Client: Which surface does this minibinder cover on its target, the bacterial acyl-CoA thioesterase YneP?

The target sequence is: MRQNSFSFRVRYGETDQMGIVYHGNYAQYLEMGRVEWLRALGVTYKSMEENGIMLPVISLHIDYKKSALYDDLITVETTLKKQPLVKIEFDYKIYNETKELLAEANTVLAFMDKHTNRPLKCPDYIFEKINF

The 94-residue starting binder is: QTAELEVLDEEVEEDEKMDGTTLYIDGEVTVTDEDGETETLPFFLLMYFQRDENGELSEDPTIAYTVQADSKYVAAASAAVEAYAEERAAERLQ

Consultant: It lies across two target loops, one carrying Leu85 and Val86 and the other Arg118 to Lys121, and reaches a helix at Asp124 and Glu128. The surface mixes nonpolar and charged side chains. All structures and binding changes here come from a model's predictions, not from measurement.

Client: The first candidate carries T62E. How does it do?

Consultant: It ranks far better than the start. On the binder's fourth strand, Thr62 simply rests against target Val86. Glutamate keeps that contact and adds a salt bridge to target Lys82, packing against Leu85 and a hydrogen bond to the Val86 backbone. Its reach and charge probably both help. This becomes the template, the best design so far, on which further mutations are made.

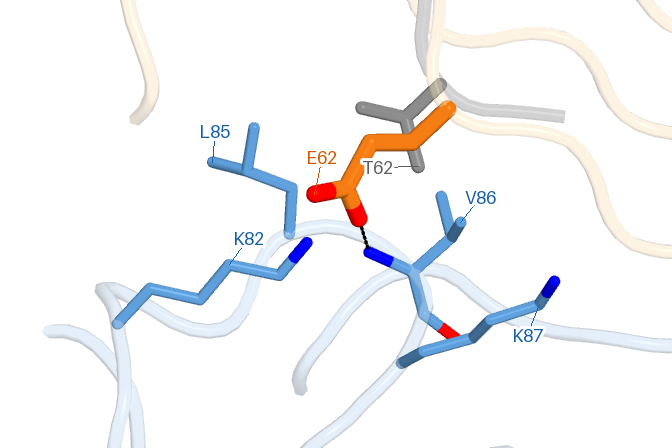
T62E beside target Lys82, Leu85, Val86 and Lys87, with the old side chain gray, the new one orange and target residues blue. Each close-up shows one of several predicted models, with close polar atoms joined by dashes; some don't hold up in repeat predictions, and the text doesn't count them.

Client: What about Y48F on the third strand?

Consultant: That is a better predicted binder and becomes the template. Tyr48 touches target Leu85, Val86 and Lys121, and phenylalanine keeps Leu85 and Lys121. Elsewhere, binder Thr22 gains a hydrogen bond to target Lys121, and binder Asp15 no longer sits near the like charge of target Asp124. A ring without the hydroxyl may suit this largely nonpolar spot, though the neighboring changes could also contribute.

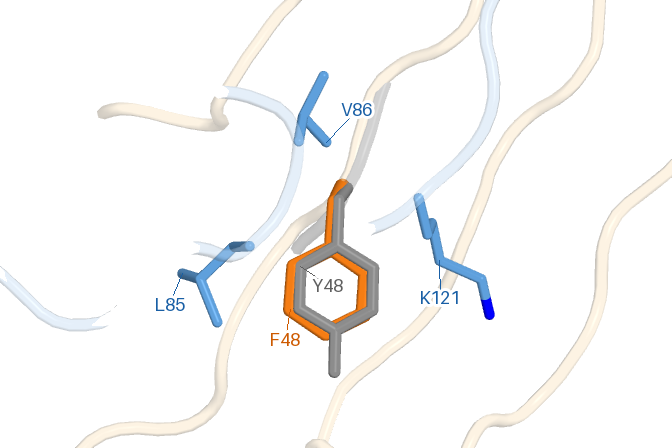
Y48F with target Leu85, Val86 and Lys121.

Client: And T22S together with T66S?

Consultant: The calculation favors the pair, so both are carried forward. Each removes a methyl group. On the second strand, position 22 loses its hydrogen bond and nearly all contact with target Lys121. On the fourth, position 66 leaves target Met112 but still bonds to the Asn117 backbone. Binder Glu62 gains a hydrogen bond to the target's Leu85 backbone and contact with Lys87. The smaller residues may let the sheet settle differently, but neither can be credited alone.

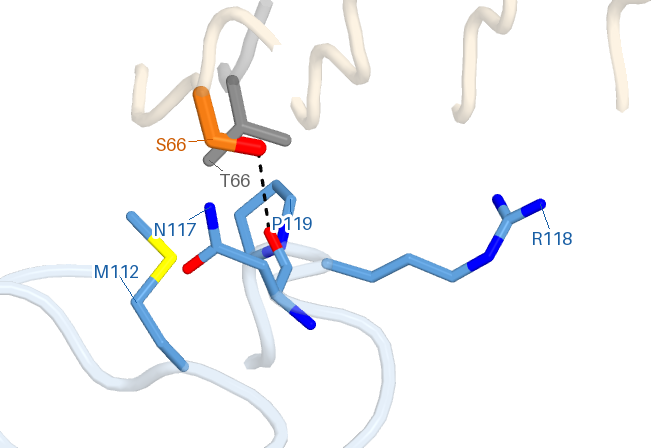
T66S with target Met112, Asn117, Arg118 and Pro119.

Client: How does D15K with Q68L compare?

Consultant: It ranks far worse, and the template stays. Asp15, on the binder's first strand, forms a salt bridge with target Lys121, whereas lysine finds no steady partner. In a binder loop, Gln68 only grazes target Thr116 and Asn117, while leucine lies against Asn117. Binder Lys17 also loses its salt bridge to target Asp124, and binder Glu62 loses its newest contacts. Reversing a charge near Lys121 is a plausible cause, though the mutations are not separated.

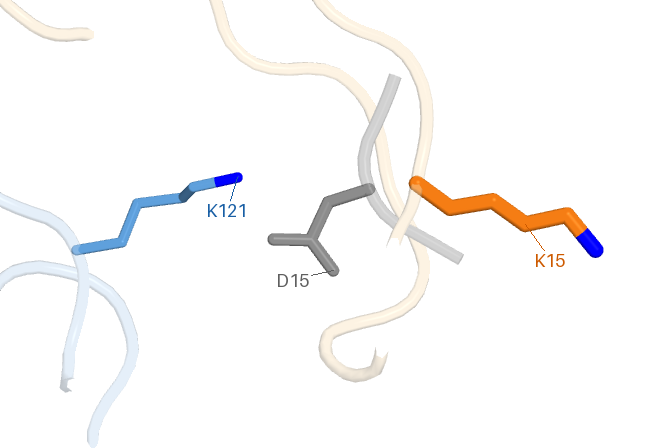
D15K with target Lys121.

Client: What does F44Y do?

Consultant: It ranks about level with the template and is not kept. Either ring on the third strand lies against target Arg118 and Pro119, and the added hydroxyl finds no new partner.

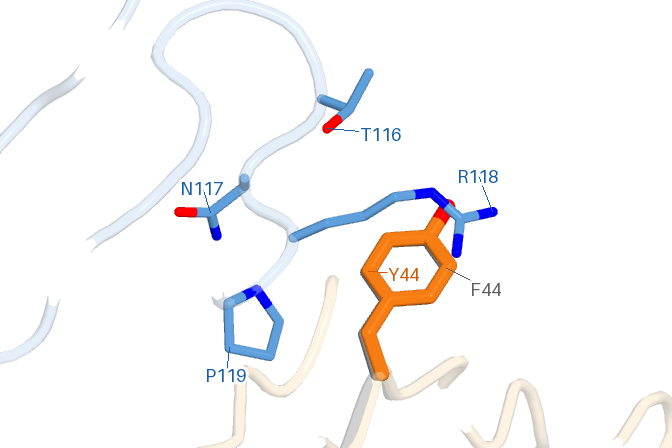
F44Y with target Thr116, Asn117, Arg118 and Pro119.

Client: And K17N, in a binder loop?

Consultant: It is predicted to be harmless, but brings no gain, so lysine stays. Lys17 forms salt bridges with Asp124 and Glu128 on the target helix and touches Phe127. Asparagine keeps the Phe127 contact and hydrogen-bonds to Asp124. Salt bridges can be worth little where water competes for the charges, which may apply here.

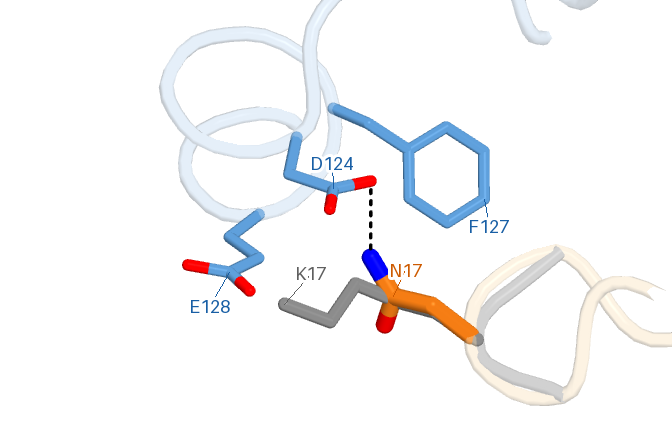
K17N with target Asp124, Phe127 and Glu128.

Client: How does F44I fare?

Consultant: The ranking hardly moves, and the template is unchanged. Isoleucine meets target Arg118 and Pro119 as phenylalanine does, so a ring seems unnecessary. Binder Tyr24 gains contacts with the same residues, while salt bridges from binder Glu13 to target Lys121 and binder Lys17 to target Asp124 disappear. These shifts may offset each other.

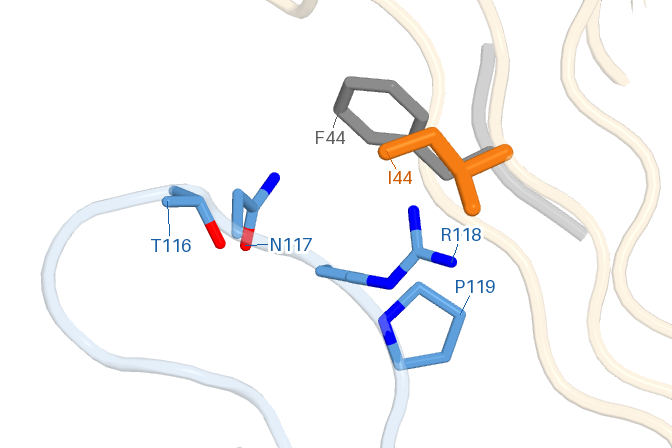
F44I with target Thr116, Asn117, Arg118 and Pro119.

Client: What if F44M comes with Q50L?

Consultant: The calculation has no real preference, and neither is adopted. Methionine keeps target Arg118 but gives up Pro119. Farther along the third strand, leucine touches target Leu85 just as Gln50 does. Both positions appear tolerant.

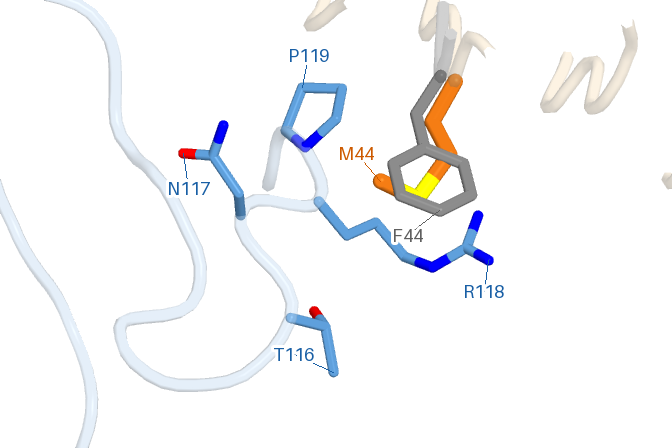
F44M with target Thr116, Asn117, Arg118 and Pro119.

Client: What about A64V on the fourth strand?

Consultant: It is about as good a predicted binder as the template, which keeps alanine. Ala64 touches only target Val86, while valine also reaches Lys87, Ala110 and Pro119. However, binder Glu62 loses its hydrogen bond to the target's Leu85 backbone and its packing against Lys87, perhaps cancelling the benefit.

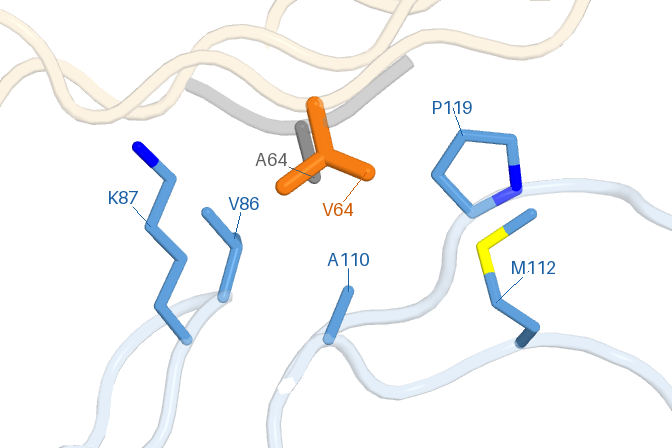
A64V with target Val86, Lys87, Ala110, Met112 and Pro119.

Client: And next door, I63L?

Consultant: That is predicted to be neutral and is left out. Either residue hydrogen-bonds to target Lys87 through its own backbone, an interaction that a change of side chain need not disturb.

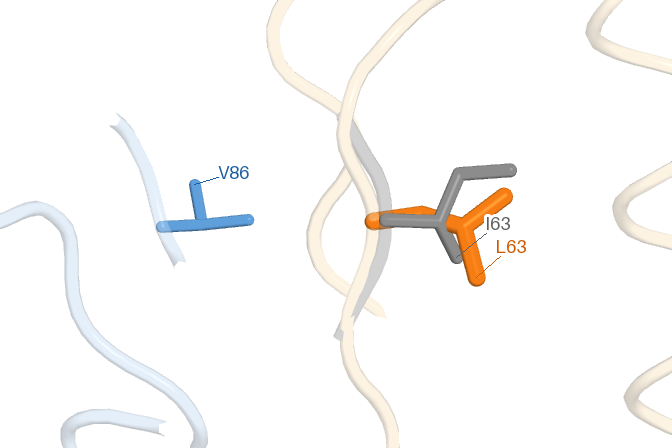
I63L with target Val86.

Client: How does Q50M rank?

Consultant: About the same, so the template stands. Methionine takes over glutamine's contact with target Leu85. The two are similar in length, and the polar amide does not appear to be needed.

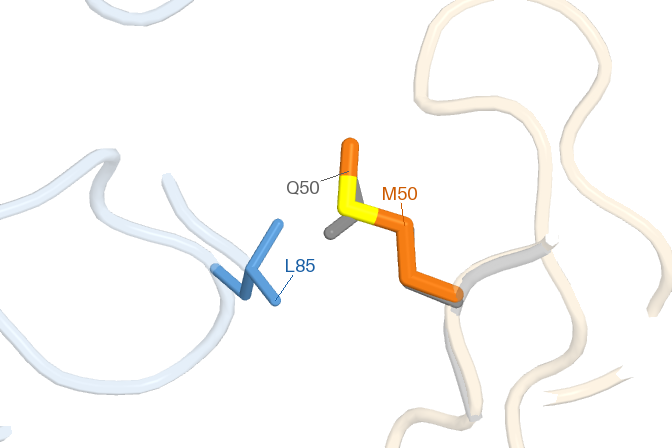
Q50M with target Leu85.

Client: What happens with I63Q?

Consultant: It is neither favored nor disfavored, and isoleucine remains. The backbone bond to target Lys87 survives even with a polar side chain, which suggests that the main chain does the work here. Binder Ser66 gains packing against target Asn117, to no evident effect.

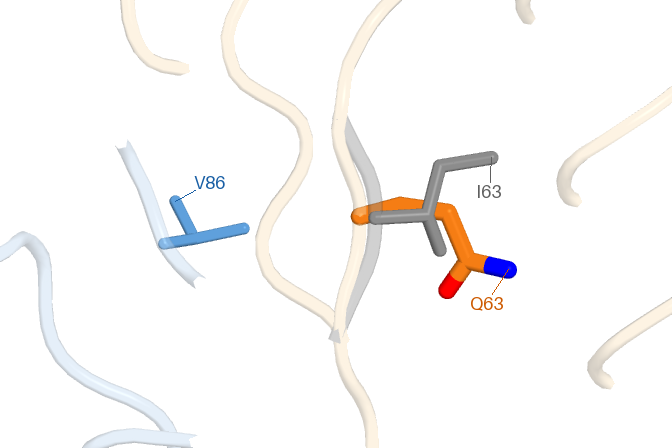
I63Q with target Val86.

Client: And L46T on the third strand?

Consultant: This mutation is predicted to be harmful and is dropped. Leu46 spans both target loops, touching Val86, Pro119, Leu120 and Lys121. Threonine retains only Pro119, though it adds a hydrogen bond to that residue's backbone. The new bond apparently cannot repay the lost nonpolar contact.

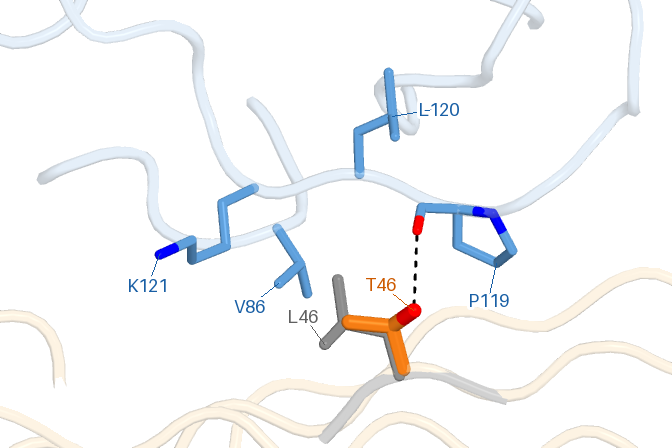
L46T with target Val86, Pro119, Leu120 and Lys121.

Client: What about a candidate with M18L and E62T?

Consultant: It is a far poorer predicted binder, so the template holds. In the binder loop, leucine keeps Met18's contacts with target Leu85 and Phe127 but loses Lys121. Thr62 still touches target Leu85 and Val86, but lacks glutamate's salt bridge to Lys82 and its hydrogen bonds to the backbone of Leu85, Val86 and Lys87. Given the earlier T62E result, the reversal probably explains much of the drop, while the share of M18L is unknown.

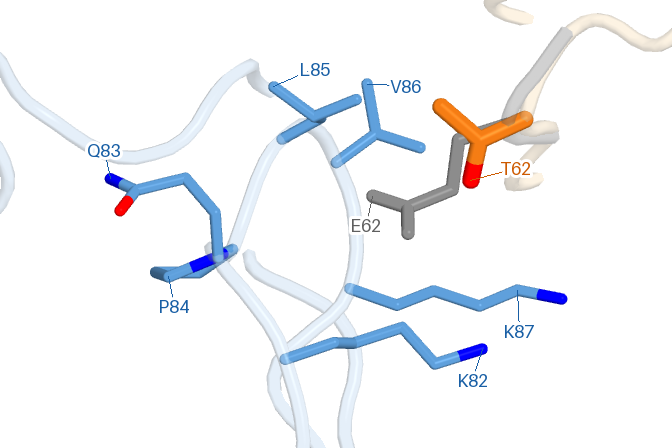
E62T with target Lys82, Gln83, Pro84, Leu85, Val86 and Lys87.

Client: And E62L on its own?

Consultant: It ranks worse, and glutamate stays. Leucine preserves the packing against target Leu85 and Val86, but its side chain can neither pair with Lys82 nor accept hydrogen bonds from the target backbone. This points to the carboxylate as the valuable part of binder Glu62.

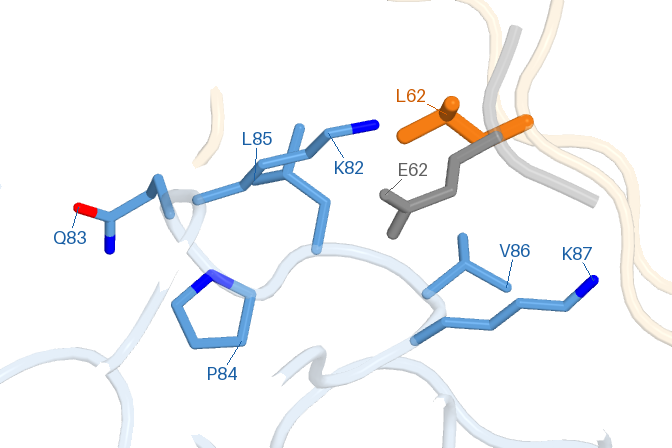
E62L with target Lys82, Gln83, Pro84, Leu85, Val86 and Lys87.

Client: How does A64Y do?

Consultant: The calculation disfavors it, and it is set aside. Tyrosine trades alanine's contact with target Val86 for Ile58, Ala110, Met112 and Pro119. Binder Glu62 loses the same contacts as with valine, and binder Lys17 also loses its salt bridge to target Asp124. Since valine is tolerated, the much larger ring may be nudging the binder out of position.

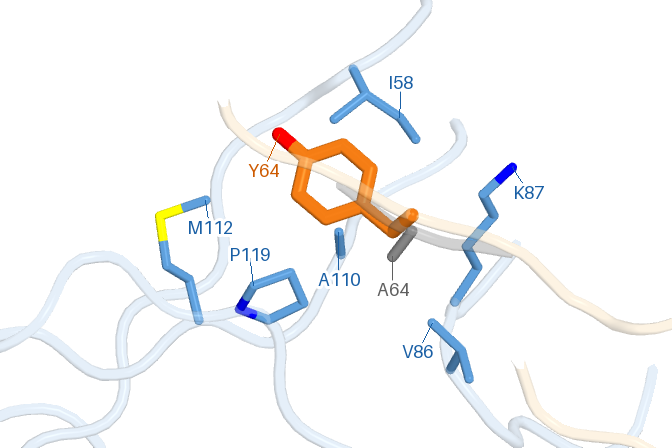
A64Y with target Ile58, Val86, Lys87, Ala110, Met112 and Pro119.

Client: Which design is best overall?

Consultant: The template carrying T22S, Y48F, T62E and T66S. It ranks far better than the start, and its interface is predicted with confidence.

Its sequence is: QTAELEVLDEEVEEDEKMDGTSLYIDGEVTVTDEDGETETLPFFLLMFFQRDENGELSEDPEIAYSVQADSKYVAAASAAVEAYAEERAAERLQ

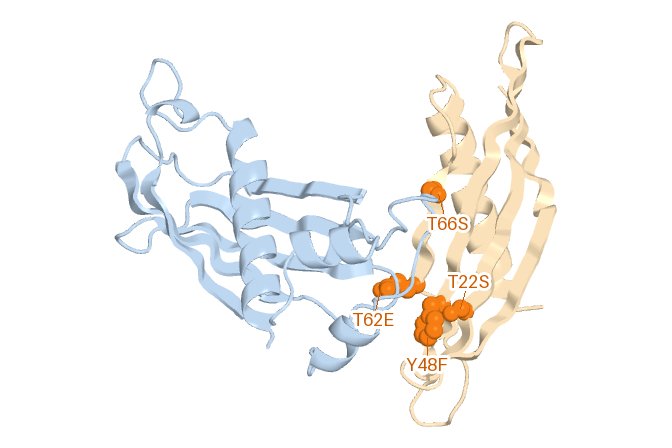
The whole final complex, with the target pale blue, the binder pale orange and the side chains from T22S, Y48F, T62E and T66S as orange spheres.

Client: So what does this target want from a binder?

Consultant: The predictions most clearly favor glutamate at binder position 62, where it pairs with target Lys82 and bonds to the backbone from Leu85 to Lys87. They also favor a nonpolar center, with leucine at binder position 46 bridging the target loops and phenylalanine at 48 against target Leu85 and Lys121. Serines at binder positions 22 and 66 are favored as a pair. Binder Asp15 and Met18, both contacting target Lys121, seem worth keeping, although each is changed only alongside another mutation.

Binder positions 17, 44, 50 and 63 accept the substitutions tried, and 64 takes alanine or valine. The predictions argue against removing the carboxylate at 62, putting a short polar residue at 46, placing a bulky ring at 64 and, less certainly, putting a positive charge at 15.